Nanobody edits against small nuclear ribonucleoprotein E

A phenylalanine on a strand, with two acidic residues directly after it, marks this site on small nuclear ribonucleoprotein E from Agaricomycotina. The binder is a nanobody, numbered sequentially along its chain rather than by an antibody scheme. All structures and binding effects here are predicted by computer, not measured in a laboratory.

Target: MSGRKVMVQPINIIFSHLQKHNRVAIWLYDNNDFRIEAYIIGFDEFMNVVLDDAEEVYDCGAKPGKEVPPRRELGRILLKGDNITLIQPVTA

Starting nanobody: QVQLQESGGGLVMTGGSLRLSCAVSGRTFSVSTMAWFRQAPGKEREFVSGMFLRRGRTYSADSVKDRFTISRDKTKNTVYLQMNSLKPEDTAVYYCAAISAERGFLTVPVEFYDYWGQGTQVTVSS

A model of the two together, with the target as the first chain:
Amino acid sequence: MSGRKVMVQPINIIFSHLQKHNRVAIWLYDNNDFRIEAYIIGFDEFMNVVLDDAEEVYDCGAKPGKEVPPRRELGRILLKGDNITLIQPVTA
Amino acid sequence: QVQLQESGGGLVMTGGSLRLSCAVSGRTFSVSTMAWFRQAPGKEREFVSGMFLRRGRTYSADSVKDRFTISRDKTKNTVYLQMNSLKPEDTAVYYCAAISAERGFLTVPVEFYDYWGQGTQVTVSS
């Protein structure tokens, strides 16, 4: 692993968010246009996650003079673990 | 069809230990995830510890992770909860639960568990 940043999210962190029932922001591989905000309600051994009340959020791609699309409600979804770059809590 | 039967509950002193058993019968091959839940009087049923049966990876609630250990005996189709350093707040009915192999997730909300045992009472006296 010399000289390379490891981008693997430990499964224990996913379990921690599930236990706390806190809303998370999820950043996707090779995608800076939107993030997913949701509650994690399940996961498997491959770090795929079941998300509830999921939303696509576009404000991270906002540029001067450009309209930010409204959030898109996704409901309950499965997100493949290999698409996930970062998971962090959303503070109110 | 899967049936779960808990055993091993009882009265124990603070600081004591107890091992719960969950015997799994029926179509045992069709279960991917097992967990222990507990419910104290007047409270909601809460996740205690869970296991992915295929590779045996386990996860326990923060309140118990240094004291309780989930394990299994593959030859007996039995899952255990070893409870050490018991405290009065551990007093509850303990339930064994399972998720079918088609779903394959470990989860905390009770509505995702397909199979439940009848429960076994654990009482920790001070």
């Amino acid at each position: 692993m010399s000289g390379r940043k490891v981008m693997v999210q430990p499964i224990n962190i996913i379990f921690s968010h599930l236990q706390k029932h806190n809303r998370v922001a999820i950043w996707l591989y090779d995608n800076n246009d939107f993030r997913i905000e949701a509650y994690i309600i399940g996961f498997d051994e491959f770090m795929n996650v079941v998300l509830d009340d999921a939303e696509e959020v576009y404000d991270c791609g906002a540029k001067p003079g450009k309209e930010v699309p409204p959030r898109r409600e996704l409901g309950r979804i499965l997100l493949k673990g290999d698409n996930i770059t970062l998971i962090q809590p959303v503070t109110a | 069809q899967v049936q779960l039967q808990e055993s091993g509950g009882g009265l124990v002193m603070t600081g004591g230990s107890l091992r719960l058993s969950c015997a799994v019968s029926g179509r045992t091959f069709s279960v991917s995830t097992m967990a222990w839940f507990r419910q104290a009087p007047g409270k909601e049923r809460e996740f205690v510890s869970g296991m992915f049966l295929r590779r045996g990876r386990t996860y326990s609630a923060d309140s118990v992770k240094d004291r309780f250990t989930i394990s299994r005996d593959k030859t007996k189709n039995t899952v255990y909860l070893q409870m050490n350093s018991l405290k009065p707040e551990d007093t509850a009915v303990y339930y064994c639960a399972a998720i079918s192999a088609e779903r394959g997730f470990l989860t905390v909300p009770v509505e995702f568990y397909d199979y439940w045992g009848q429960g076994t009472q654990v009482t920790v006296s001070s």

Each step edits the template, meaning the best design so far, and is compared with it. Edited positions always belong to the binder.

1. Q: What does Y to H at position 59, in CDR2, do? A: It is predicted to be harmless, ranking about level, and the template stays. Like tyrosine, histidine lies against target I11, F15 and F43, which suggests that a smaller ring can cover this hydrophobic patch.

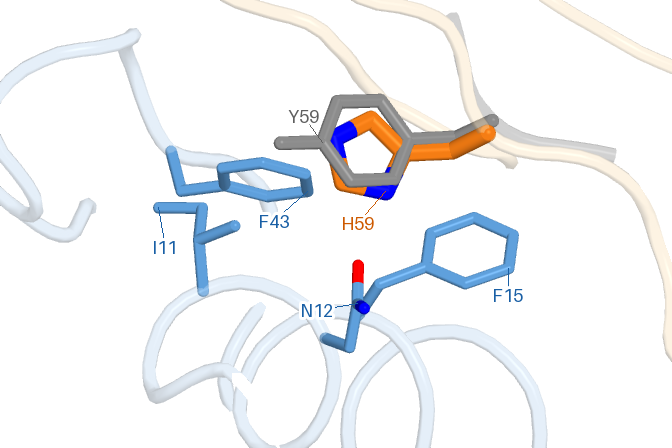
Y to H at position 59 beside target I11, F15 and F43, with the old side chain gray, the new one orange and target residues blue. Here and below, any dashes link polar atoms that lie close in one sampled model; the description keeps to bonds found in a majority of the models.

2. Q: How does T to E at position 107, in CDR3, fare? A: It ranks far worse and is dropped. Threonine hydrogen-bonds to the backbone of target I41, whereas the glutamate variant has no reliable placement. A long, charged side chain probably fits poorly so close to the strand.

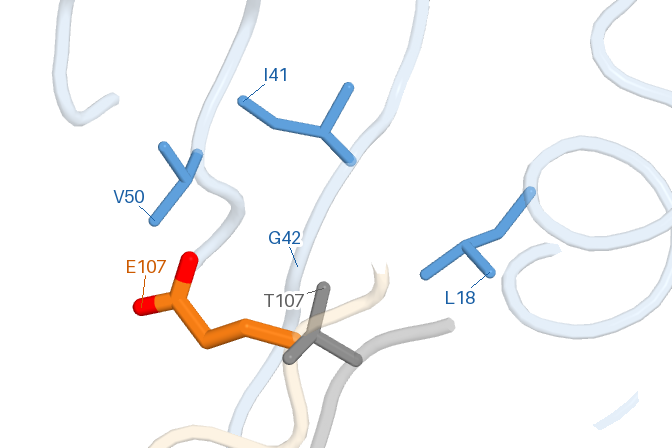
T to E at position 107, with target L18, I41, G42 and V50.

3. Q: What follows from G to L at position 104, in CDR3? A: The variant is expected to be a weaker binder and is set aside. Glycine only grazes target D44, and with leucine the binding arrangement becomes uncertain. Contacts explain little here; the loop may need glycine's flexibility.

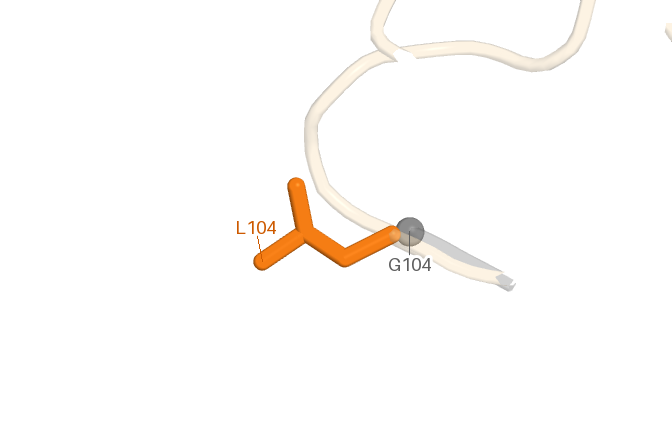
G to L at position 104, with no target residue near enough to draw.

4. Q: What about F to N at position 112, in CDR3? A: It underperforms in silico and is not kept. Phenylalanine rests on target I41 and R76, which the small, polar asparagine hardly reaches. The salt bridge from binder R54 to target E45 also disappears.

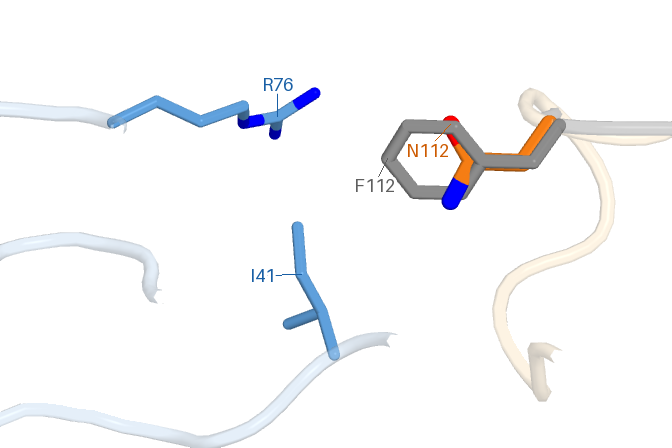
F to N at position 112, with target I41 and R76.

5. Q: Where does F to Y at position 52, in CDR2, land? A: It comes out far behind in the prediction, so phenylalanine stays. The original ring sits against target F43, D44 and E45, but the variant cannot be placed with confidence. There may be no room or suitable partner for the added hydroxyl.

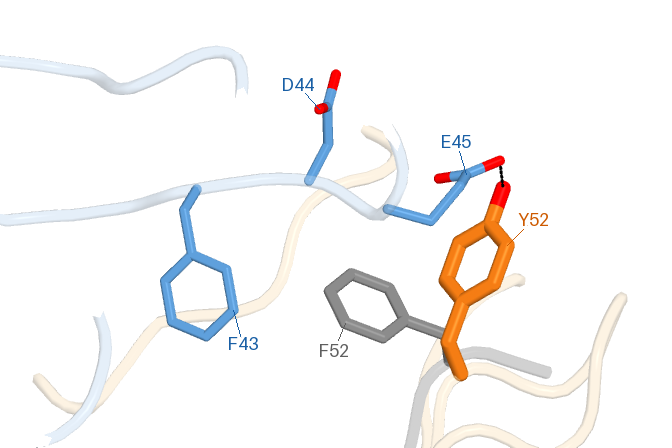
F to Y at position 52, with target F43, D44 and E45.

6. Q: What comes of combining F to Y at position 52, V to Y at position 108 and F to Q at position 112? A: The trio ranks far worse and is discarded. The template's residues meet target F43 to E45, L18, and I41 with R76, respectively; the variant has no dependable binding mode. Step 5 shows that tyrosine at 52 could suffice for this loss, leaving the other edits unjudged.

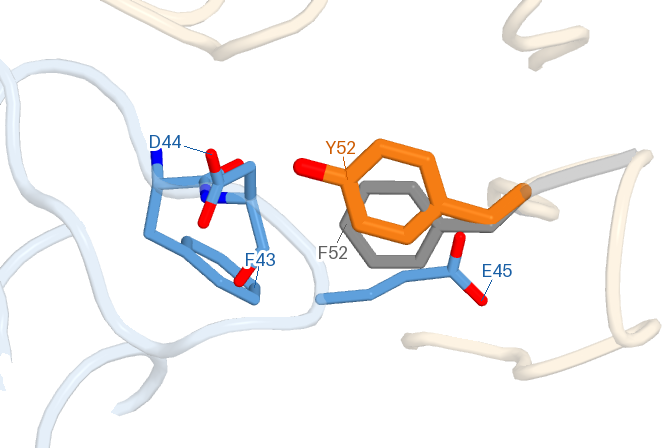
F to Y at position 52, with the variant laid onto the template's pose beside target F43, D44 and E45.

7. Q: How does F to Y at position 112 compare? A: The prediction is essentially unchanged, as is the template. Tyrosine only brushes target I41 and R76, and binder R54 loses its salt bridge to target E45. Asparagine shows the same losses yet ranks worse, so those contacts alone do not explain the difference.

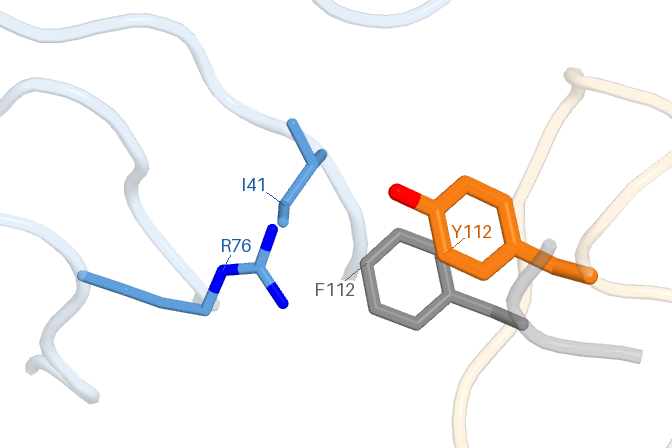
F to Y at position 112, with target I41 and R76.

8. Q: What is the effect of Y to R at position 59? A: It is predicted to be harmful and is not adopted. Tyrosine covers target I11, F15 and F43, while arginine leaves the complex poorly defined. Given the histidine result, this patch seems to prefer a ring to a flexible, charged chain.

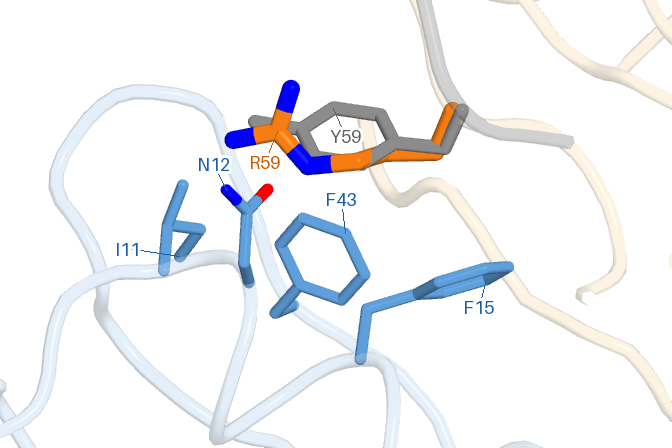
Y to R at position 59, with target I11, N12, F15 and F43.

9. Q: How do F to W at position 52, Y to F at position 59 and L to W at position 106 fare together? A: They underperform heavily in silico and are dropped. All three original residues touch target F43, and CDR3's L106 also pairs with its backbone. No trustworthy pose emerges for the variant. Two tryptophans may crowd this area, but no single edit can be blamed.

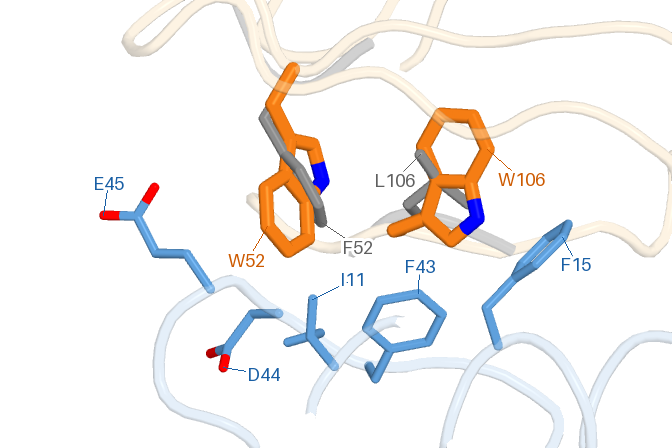
L to W at position 106 and F to W at position 52, with target I11, F15, F43, D44 and E45.

10. Q: What does L to I at position 106 do? A: It comes out ahead in the prediction and becomes the template. Isoleucine keeps the backbone hydrogen bond and packing with target F43, though it loses leucine's contact with F15. Binder R103 gains contact with target F46, binder T107 trades its bond to target I41 for contact with G42, and binder R54 loses its salt bridge. Branching near the backbone favors extended conformations, which may suit pairing with a strand.

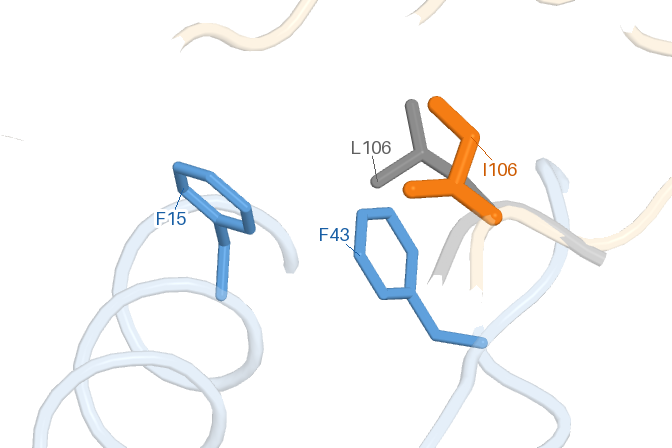
L to I at position 106, with target F15 and F43.

11. Q: What about F to L at position 112? A: It ranks about the same, so the template keeps phenylalanine. That ring now contacts target I41, V50 and R76, while leucine only skims I41 and R76. Hydrophobic character may matter more here than close packing.

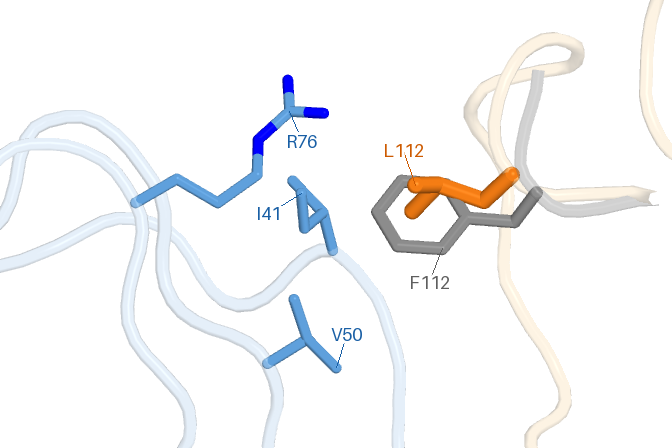
F to L at position 112, with target I41, V50 and R76.

12. Q: What results from F to S at position 105, in CDR3? A: The variant is expected to be a much weaker binder and is discarded. Phenylalanine spans target F43, D44, N48, V50 and L78; with serine, the pose is unresolved. A tiny polar group probably leaves this partly hydrophobic surface uncovered.

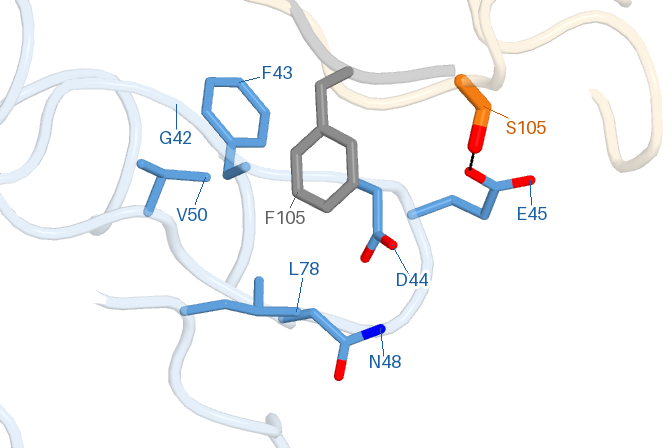
F to S at position 105, with target F43, D44, N48, V50 and L78 among the residues shown.

13. Q: How does F to Q at position 112 fare alone? A: It ranks far worse and is not carried forward. Phenylalanine's contacts with target I41, V50 and R76 give way to an uncertain pose. Both amides lose ground where tyrosine and leucine hold level, suggesting a need for nonpolar bulk.

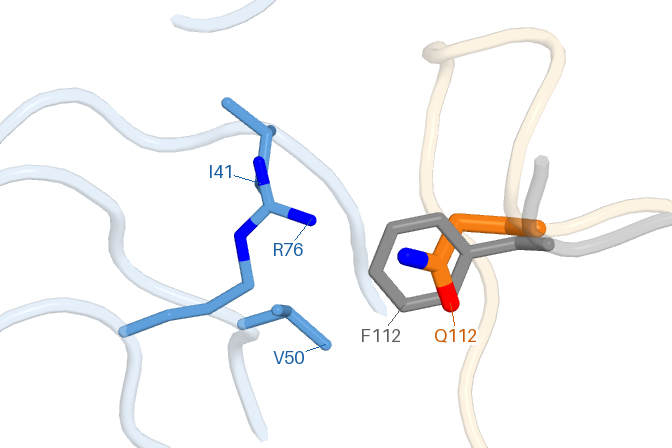
F to Q at position 112, with the variant laid onto the template's pose beside target I41, V50 and R76.

14. Q: What happens with R to S at position 54, in CDR2? A: The edit is predicted to be harmless but brings no gain, so arginine stays. In this template arginine scarcely meets target E45, whereas serine hydrogen-bonds to it. The new bond may be too exposed to water to add much.

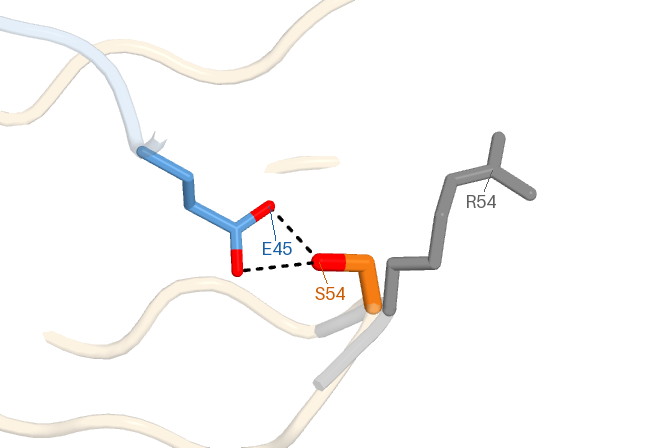
R to S at position 54, with target E45.

15. Q: Where does V to T at position 108, in CDR3, land? A: It outperforms the template in silico and replaces it. Both residues lean on target L18 and form a backbone-to-backbone hydrogen bond with I41. Threonine keeps valine's branched shape and adds polarity, but the unchanged contacts do not account for the gain.

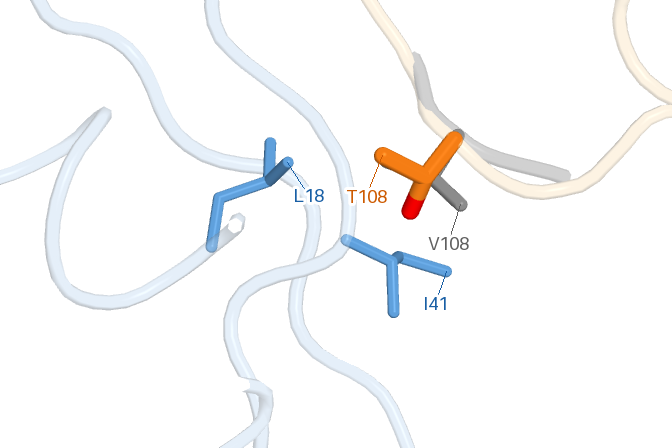
V to T at position 108, with target L18 and I41.

16. Q: What does F to E at position 52 do? A: It comes out far behind in the prediction and is dropped. Ring packing against target F43, D44 and E45 is replaced by a negative charge near E45, which probably repels it. CDR3 contacts shift too: binder F105 leaves target D44 and L78 for G42, and binder I106 reaches target F15. With tyrosine also faring badly, this spot seems to want a wholly nonpolar side chain.

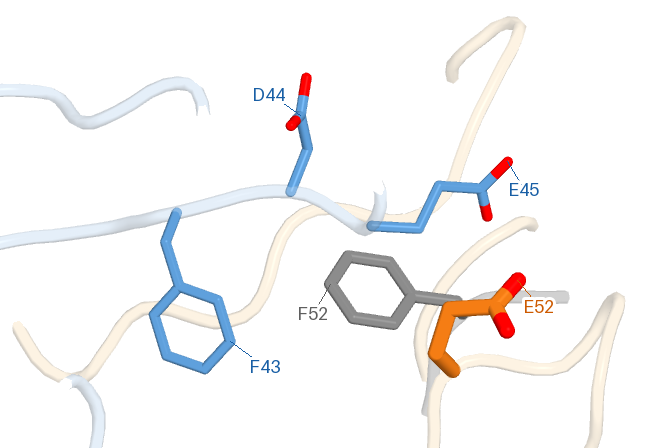
F to E at position 52, with target F43, D44 and E45.

17. Q: What comes of R to S at position 57, F to L at position 105 and P to R at position 109? A: The set is predicted to be helpful and becomes the template. In CDR2, R57 only grazes target Q9, I11 and E45, and serine makes no lasting contact. In CDR3, L105 covers target G42 and F43, giving up phenylalanine's reach to D44, V50 and L78. Binder R109 keeps proline's contact with target I41 and adds a salt bridge to D52, despite sitting near the positive R76. Elsewhere, binder R54, I106 and T107 regain their links to target E45, F15 and I41, while binder T108 loses its backbone bond. The new charge pairing may help, but no edit is tested alone.

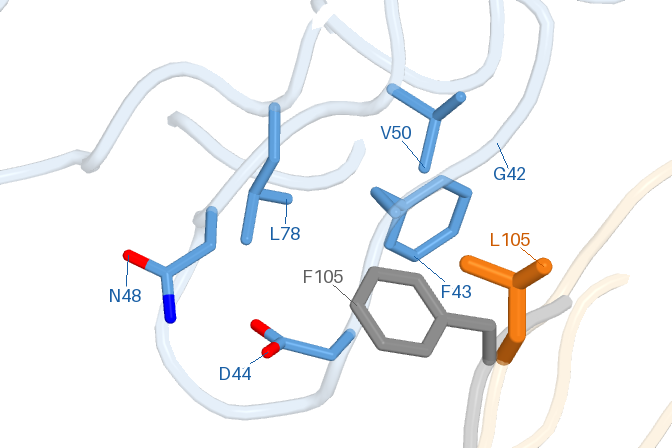
F to L at position 105, with target G42, F43, D44, V50 and L78 among the residues shown.

The best design overall carries the edits from steps 10, 15 and 17. It ranks far better than the start, and its predicted interface is confident.

Final nanobody: QVQLQESGGGLVMTGGSLRLSCAVSGRTFSVSTMAWFRQAPGKEREFVSGMFLRRGSTYSADSVKDRFTISRDKTKNTVYLQMNSLKPEDTAVYYCAAISAERGLITTRVEFYDYWGQGTQVTVSS

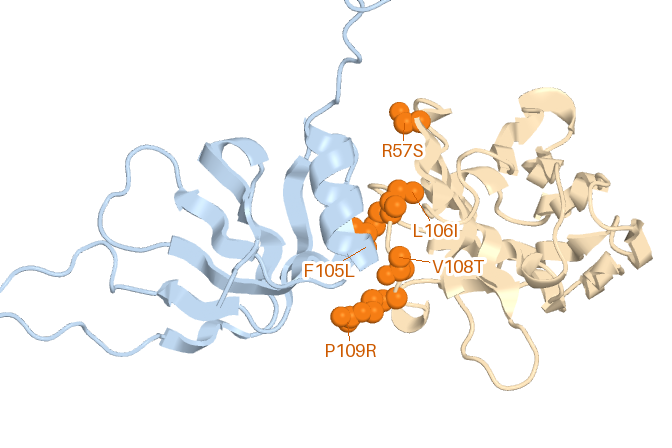
The whole final complex, with the target pale blue, the binder pale orange and side chains that differ from the start as orange spheres.

The predictions favor a hydrophobic cover over target F43 and F15, with CDR3 running along the strand from I41 to F43. On the binder, that means phenylalanine at 52, a ring such as tyrosine or histidine at 59, and isoleucine at 106, whose backbone pairs with the target. They also favor glycine at 104, threonine at 107 and 108, and nonpolar bulk at 105 and 112, though leucine at 105 is seen only alongside other edits.

Around this core, the final model pairs binder R54, R103, R109 and E111 with target E45, D44, D52 and R76, respectively. The individual value of these salt bridges is unproven, and the one from R54 appears dispensable. The predictions argue against tyrosine or glutamate at binder position 52, arginine at 59, leucine at 104, serine at 105, glutamate at 107 and amides at 112.